The target is an exo-alpha-sialidase from Corallococcus sp. CA049B.

Target sequence: MALGLGQYILDCYALNVASERETWFYSYSDFPLVRMRPGQPSTVWSSPVHGARAIAVNDTHVLFGGNYDDKPLLQLYRLDYRGHQRLGPVARVVLTDETGRAWQPSWLKGRGPWLHGAEGTRHFRVHLEELLARAGAT

Starting minibinder: RIRLIVNLRPDPDDPNVVLADVVIRMDDGEITEERRTYRSTRDGDRWTAESLDPIEEEMADVDAMTRNFIIFLLEN

Predicted structure:
């Protein structure tokens, strides 16, 4: 199929390349969470999280890392696939190190269900499903 | 923060090839812009895309997103 010539624009605060045929992004205009799969219409959710620095994803949940106000805050939401596609809150967690101090990451990055981050030379990663299990256990 | 601006142009000599001129703007406290060209190739009903320029390790995720975006545009 030939696509028309032209200019196409993608903006994002955060991206997540889940596989070679699945990319998620989170944009600063209206803060949509978008899932792109070639050959299919994109799926769009309205996000209540503003200014997140990274996203981790699977088919049922999204984990936002950071926001405008609070770098160490992780926010877990359930994906709703019904007509108005909204995110359902599940948990809010401040990620702490072994001494109980909140991480202050200089960067955050998501790849599939993993959220990675670093503070100086110290690195951490969080698996979305592990965080979900902790939230259910409490 | 990342913005991709993609301009697609067909290869006049090969209907299975589309070139993509991409401007990559990143804003991480300082605004940078890079220009790259991607070569997209049709194989049956699916497309692939590759950068014609070398990709540094720190750009690997942006390269993957750009390839996936180009493929999405061509397959939809």
């Amino acid at each position: 199929m030939a696509l028309g010539l032209g200019q196409y624009i993608l903006d994002c605060y955060a991206l997540n390349v889940a596989s070679e045929r699945e990319t998620w992004f989170y944009s600063y205009s209206d803060f949509p969470l978008v899932r792109m799969r070639p050959g299919q219409p994109s799926t769009v959710w309205s996000s209540p999280v503003h200014g997140a620095r990274a996203i981790a994803v699977n088919d049922t949940h999204v984990l936002f890392g950071g926001n405008y106000d609070d770098k160490p805050l992780l926010q877990l939401y359930r994906l709703d696939y019904r007509g108005h596609q909204r995110l359902g809150p599940v948990a809010r967690v401040v990620l702490t190190d072994e001494t109980g101090r909140a991480w202050q990451p200089s960067w955050l990055k998501g790849r599939g269900p993993w959220l990675h981050g670093a503070e100086g030379t110290r690195h951490f990663r969080v698996h979305l499903e592990e965080l979900l299990a902790r939230a259910g256990a409490t | 923060r990342i913005r991709l601006i993609v301009n697609l142009r067909p290869d006049p000599d090969d209907p299975n090839v589309v070139l993509a001129d991409v401007v990559i703007r990143m804003d991480d406290g300082e605004i940078t812009e890079e220009r790259r060209t991607y070569r997209s190739t049709r194989d049956g009903d699916r497309w692939t895309a590759e950068s014609l320029d070398p990709i540094e390790e720190e750009m690997a995720d942006v390269d993957a997103m750009t390839r996936n975006f180009i493929i999405f545009l061509l397959e939809n």

Every binding outcome here is computed from the interface of a predicted structure, and nothing is measured.

Round 1 makes the binder swaps N7L+L73V. N7, on the first strand, lies against target Q7, and L73, on the helix, against target Y8. By the model, the variant is less likely to bind, so the starting design remains the incumbent. V73 still meets target Y8, while L7 only grazes target G6. Losing the Q7 contact or shortening the helix side chain could be responsible.

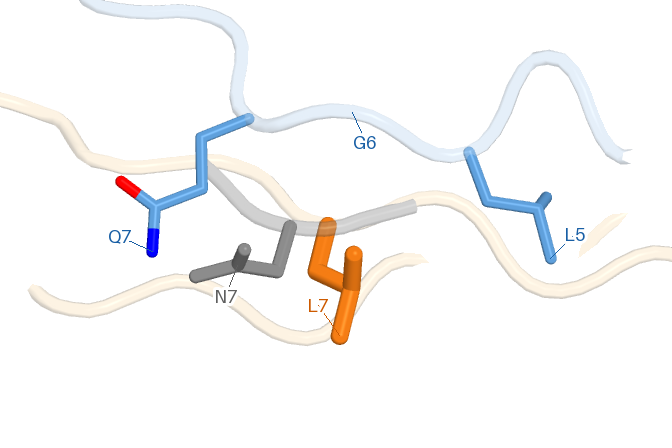
N7L beside target L5, G6 and Q7, with the old side chain gray, the new one orange and target residues blue. Throughout, dashed lines are the polar contacts of just the one model drawn; only those that persist from model to model count as bonds in the text.

Round 2 tries M65F+N68L on the helix, where M65 touches target C12 and L15, and N68 hydrogen-bonds to target T23 and the S19 backbone. Predicted binding becomes less likely. F65 reaches target L10, L15, T23, F25 and M36, and L68 rests on target E22, T23 and P38. The lost hydrogen bonds, or the strain of fitting both side chains, may outweigh this wider packing.

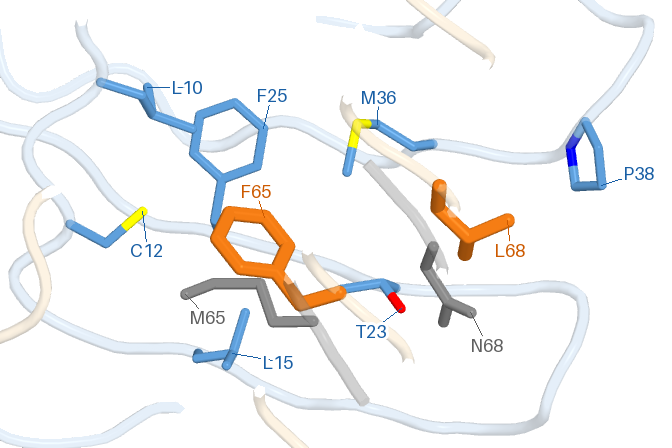
M65F+N68L among target L10, L15, T23, F25, M36 and P38.

In round 3, R46Q+E75T replaces two neighbors of target R21: R46 lies against it despite their like charges, and E75 forms a salt bridge with it while touching target P38. The model finds this design far less likely to bind and cannot place it reliably. Loss of the salt bridge is a plausible cause, though neither swap is tested alone.

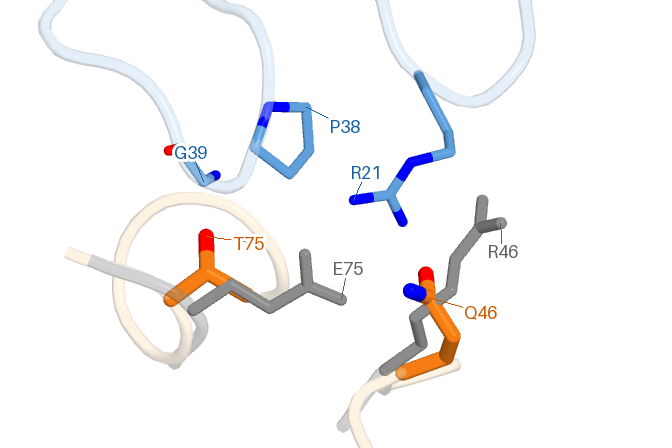
R46Q+E75T overlaid on the earlier pose, near target R21, P38 and G39.

Round 4 alters both ends of the binder with I2A+N76H. I2 pairs backbone to backbone with target C12, and N76 hydrogen-bonds to the backbone of target G39 and Q40. Binding is far less likely in the prediction, which yields no dependable complex. Alanine may weaken the strand, or histidine may fit the target loop poorly.

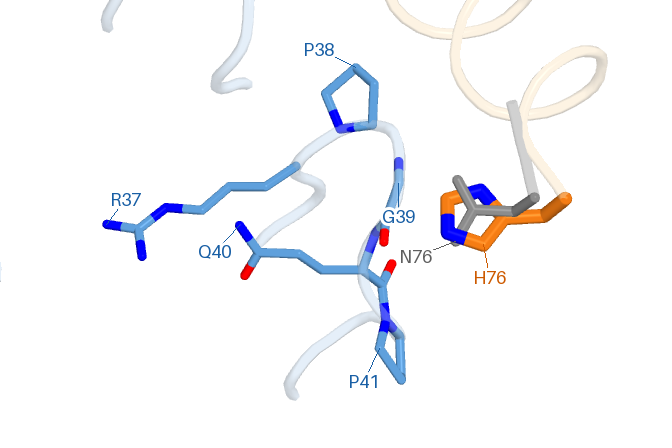
N76H superimposed on the earlier pose, beside target R37 through P41.

Round 5 brings N7S+L8Y. N7 contacts target Q7, while L8 leans on target Y8 and shares a backbone hydrogen bond with target G6. The pair leaves the design less likely to bind, by the model. Serine makes only glancing contact, and the new tyrosine meets target L3 and Y8 without that backbone bond, suggesting that the strand pairing loosens at this end.

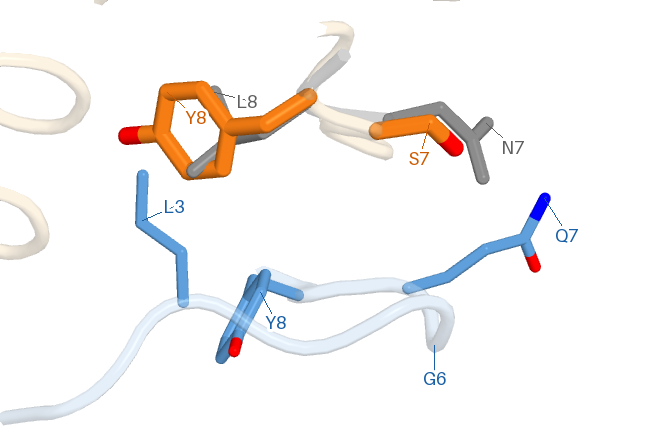
N7S+L8Y with target L3, G6, Q7 and Y8.

Round 6 combines I2A+F72K+L74Y+E75Q. I2 pairs with target C12, F72 covers target M36 and R37, L74 brushes target M1, and E75 bridges to target R21. The computed likelihood of binding falls sharply, and no trustworthy pose emerges. Removing an aromatic contact and a salt bridge together could explain this, although I2A is again a suspect.

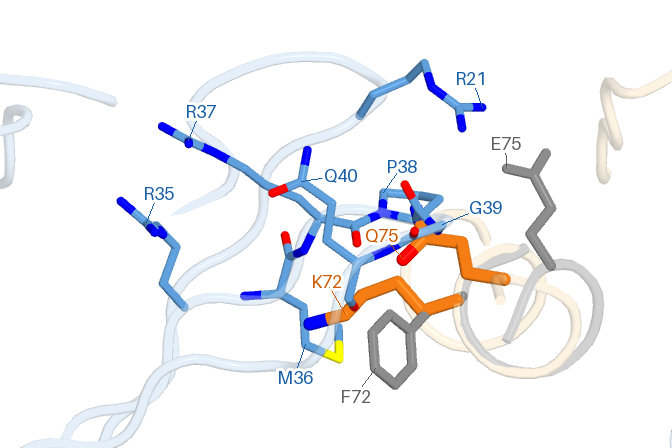
F72K+E75Q laid onto the earlier pose, near target R21, M36, R37 and P38.

Round 7 tests N7T+F72Y, replacing the asparagine beside target Q7 and the phenylalanine on target M36 and R37. This design is more likely to bind, by the model, and becomes the incumbent. Y72 keeps the ring's packing and adds a hydrogen bond to the backbone of target S42. T7 hardly reaches the target, but threonine suits strands, so either swap may contribute.

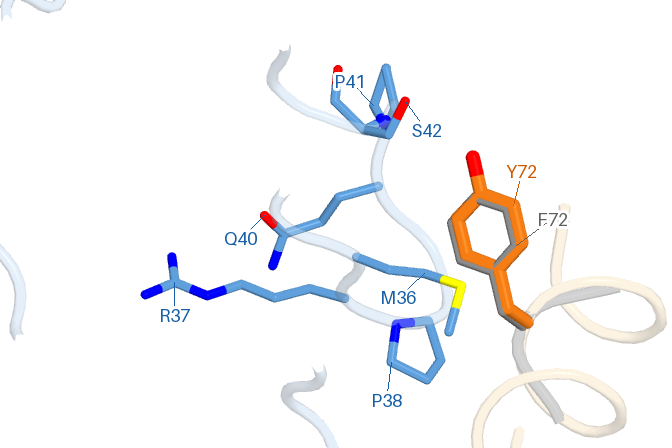
F72Y beside target M36, R37 and S42.

In round 8, L4M+V6L changes residues whose backbones pair with target L10 and Y8, respectively. The model rates binding about as likely as before, and the incumbent stays. Both backbone bonds persist, and M4 adds packing against target L10. Pairing through the main chain probably explains the tolerance for similar hydrophobic side chains.

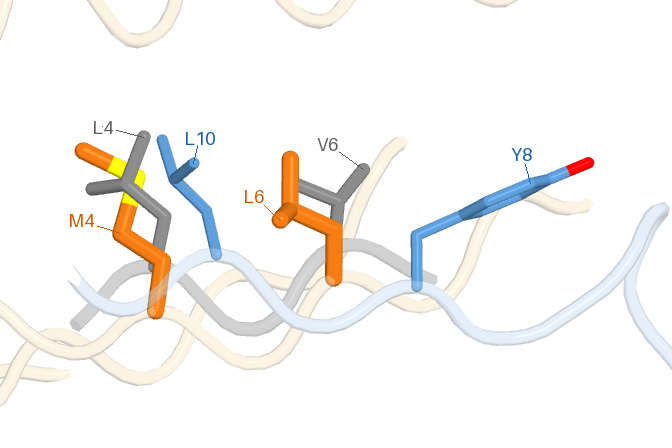
L4M+V6L alongside target Y8 and L10.

Round 9 introduces Y72N+N76Y. Y72 engages target M36, R37 and S42, and N76 bonds to the backbone of target G39 and Q40. The result is less likely to bind, according to the model. N72 touches target M36 and P38, and Y76 lies on target Q40 and P41. Neither retains its hydrogen bonding to this loop, which may account for the decline.

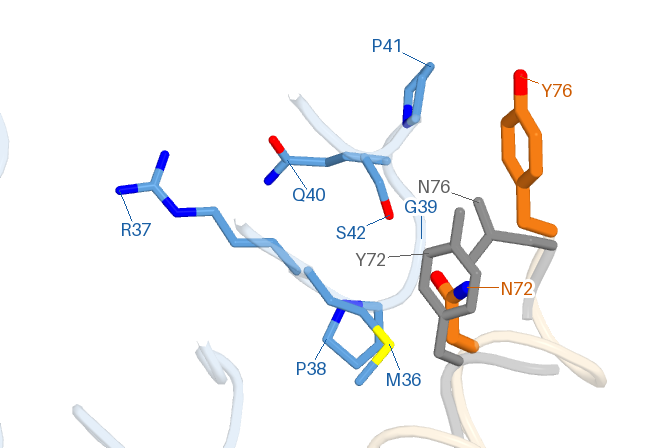
Y72N+N76Y along target M36 through S42.

Round 10 applies R46N+Y72R to the arginine beside target R21 and the tyrosine on target M36, R37 and S42. Modelled binding is far less likely. Both new residues merely skim the target, and binder F69 and I71 lose their contacts with target M36 and P38. A flexible, charged side chain seems a poor substitute for the ring, though R46N may share the blame.

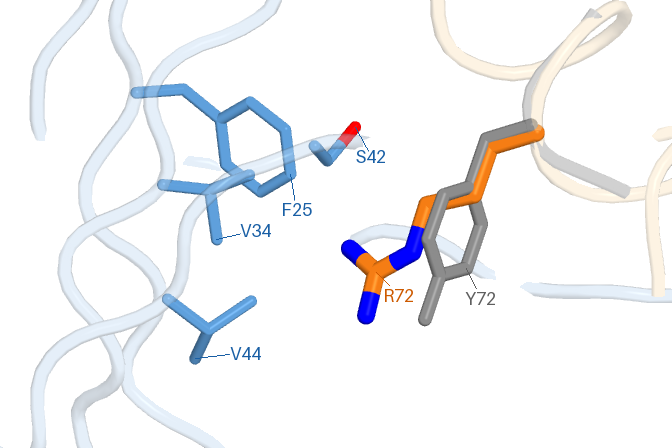
Y72R near target F25, V34, S42 and V44, with the old binder laid onto the new pose.

Round 11 makes I5T+M65F. I5 lies across target Q7 and I9, and M65 touches target L10, C12 and L15. The model judges the variant more likely to bind, and both swaps carry forward. T5 keeps the same partners, F65 spreads over target L10, L15, V17, T23 and F25, and binder T7 gains a hydrogen bond to target Q7. The ring plausibly fills this largely hydrophobic patch better, which casts suspicion on N68L in round 2, although M65F is never isolated.

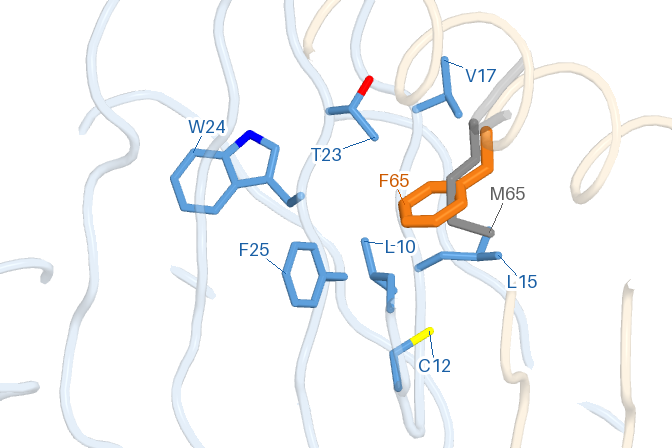
M65F among target L10, C12, L15, V17, T23 and F25.

In round 12, L8F+R46T replaces the residues resting on target Y8 and R21, respectively. The predicted chance of binding drops. F8 still meets target Y8 and makes a backbone bond to target G6, whereas T46 has no lasting contact. Packing by binder R46 may therefore be useful despite the charge repulsion.

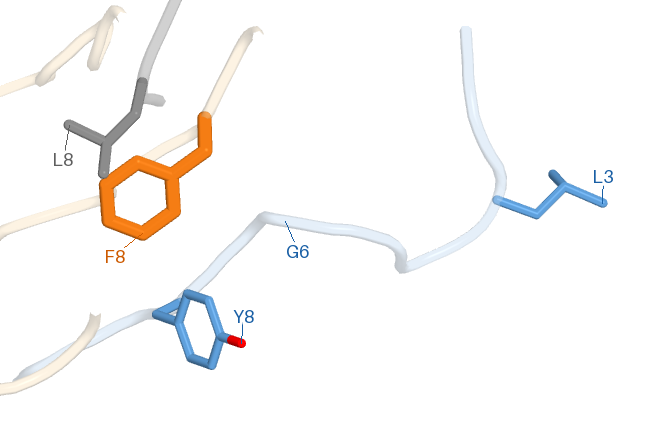
L8F next to target L3, G6 and Y8.

Round 13 combines D45G+W47F+N68V+I71A. D45 has no stable partner, W47 grazes target M1, N68 hydrogen-bonds to target S19 and T23, and I71 sits on target P38. Binding is more likely by the model, making this the new incumbent. G45 stays free, F47 meets target L3, and A71 retains target P38. V68 nestles against target E20 through T23 and P38, so compact packing can apparently replace the hydrogen bonds, but no single swap can be credited.

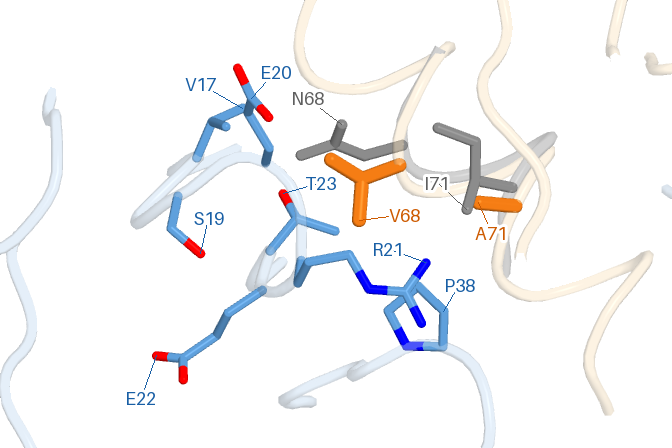
N68V+I71A with target S19 through T23 and P38.

Round 14 tries I2N+S40A. I2 pairs with target C12 and touches target L15, while S40 makes no persistent contact. The computed likelihood of binding is essentially unchanged, and neither swap is kept. N2 preserves the backbone bond and leans on target C12, and A40 remains unengaged. Pairing seems to matter more than hydrophobicity at binder position 2.

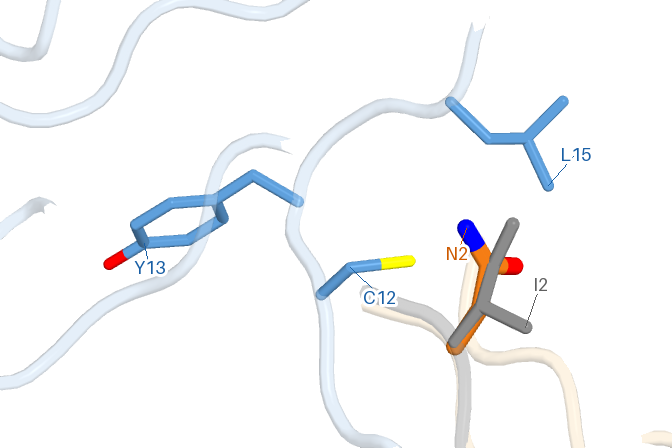
I2N beside target C12, Y13 and L15.

Round 15 introduces R3K+L4E+R42G+E75N. R3 and E75 form salt bridges with target D11 and R21, respectively, L4 pairs with target L10, and R42 has no regular partner. By the model, the variant is far less likely to bind, and its placement is uncertain. A charge near hydrophobic target L10 and removal of the E75 bridge are both credible causes.

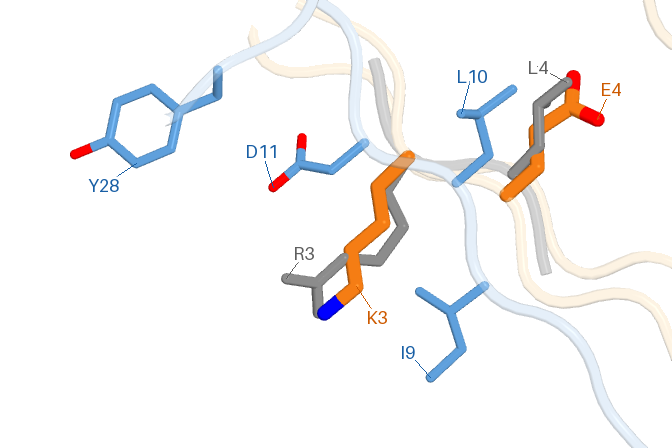
R3K+L4E with target I9, L10, D11 and Y28.

Round 16 tests L8R+V62T+F65Y+A71P. L8 contacts target G6 and Y8, V62 brushes target L15, F65 fills the hydrophobic patch, and A71 touches target P38. The model makes binding far less likely and settles on no reliable arrangement. Proline probably disrupts the helix, and the added polar groups may be costly to bury.

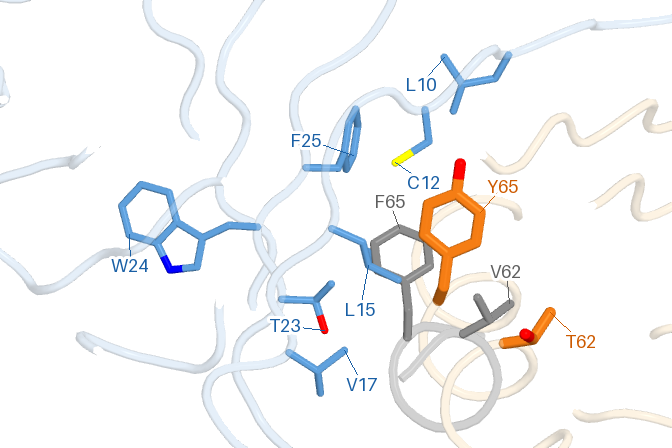
V62T+F65Y near target L10, L15, V17, T23 and F25.

Round 17 makes S40A+A60E, at positions without sustained target contact. The design is about as likely to bind as the incumbent, by the model, and is not adopted. Neither new residue engages the target, which presumably explains the lack of effect.

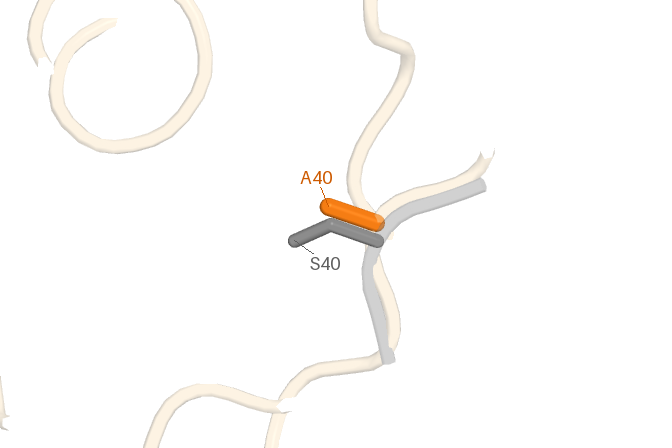
S40A, with no target residue near enough to draw.

The best design is the round 13 incumbent, carrying I5T+N7T+D45G+W47F+M65F+N68V+I71A+F72Y. By the model, it is far more likely to bind than the start, and its interface is predicted with confidence.

Final minibinder: RIRLTVTLRPDPDDPNVVLADVVIRMDDGEITEERRTYRSTRDGGRFTAESLDPIEEEMADVDAFTRVFIAYLLEN

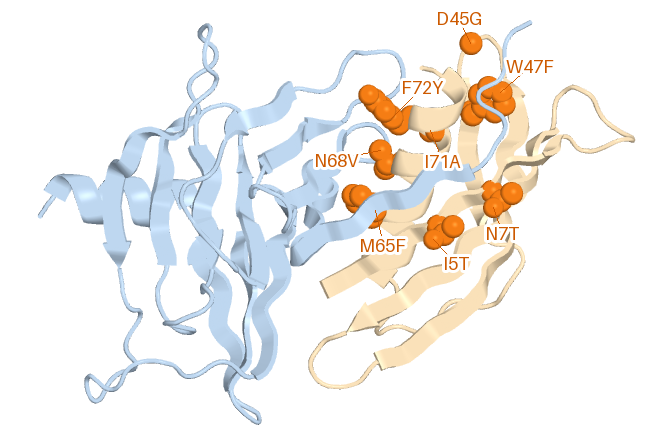
The final complex, with the target pale blue, the binder pale orange and side chains that differ from the start as orange spheres.

The predictions favor a binder whose first strand pairs through backbone positions 2, 4, 6 and 8 with target C12, L10, Y8 and G6. Side chains at 2, 4 and 6 have some latitude, while leucine fares best at 8. Between them, binder R3 complements target D11, and threonines at 5 and 7 meet target Q7.

On the helix, the favored design places phenylalanine at 65 in the patch around target L10, L15 and F25, flanked by hydrophobic binder F69. It sets compact side chains at 68 and 71 against target P38, an aromatic ring at 72 on target M36 and R37, and acids at 61 and 75 opposite target R111 and R21. Binder N76 hydrogen-bonds to the adjoining target loop.

Because swaps always come in groups, the cautions are inferences. The predictions argue against replacing binder R46, E75 or N76, removing the ring at 72, placing alanine at 2 or charge at 4 or 8, and putting proline in the helix.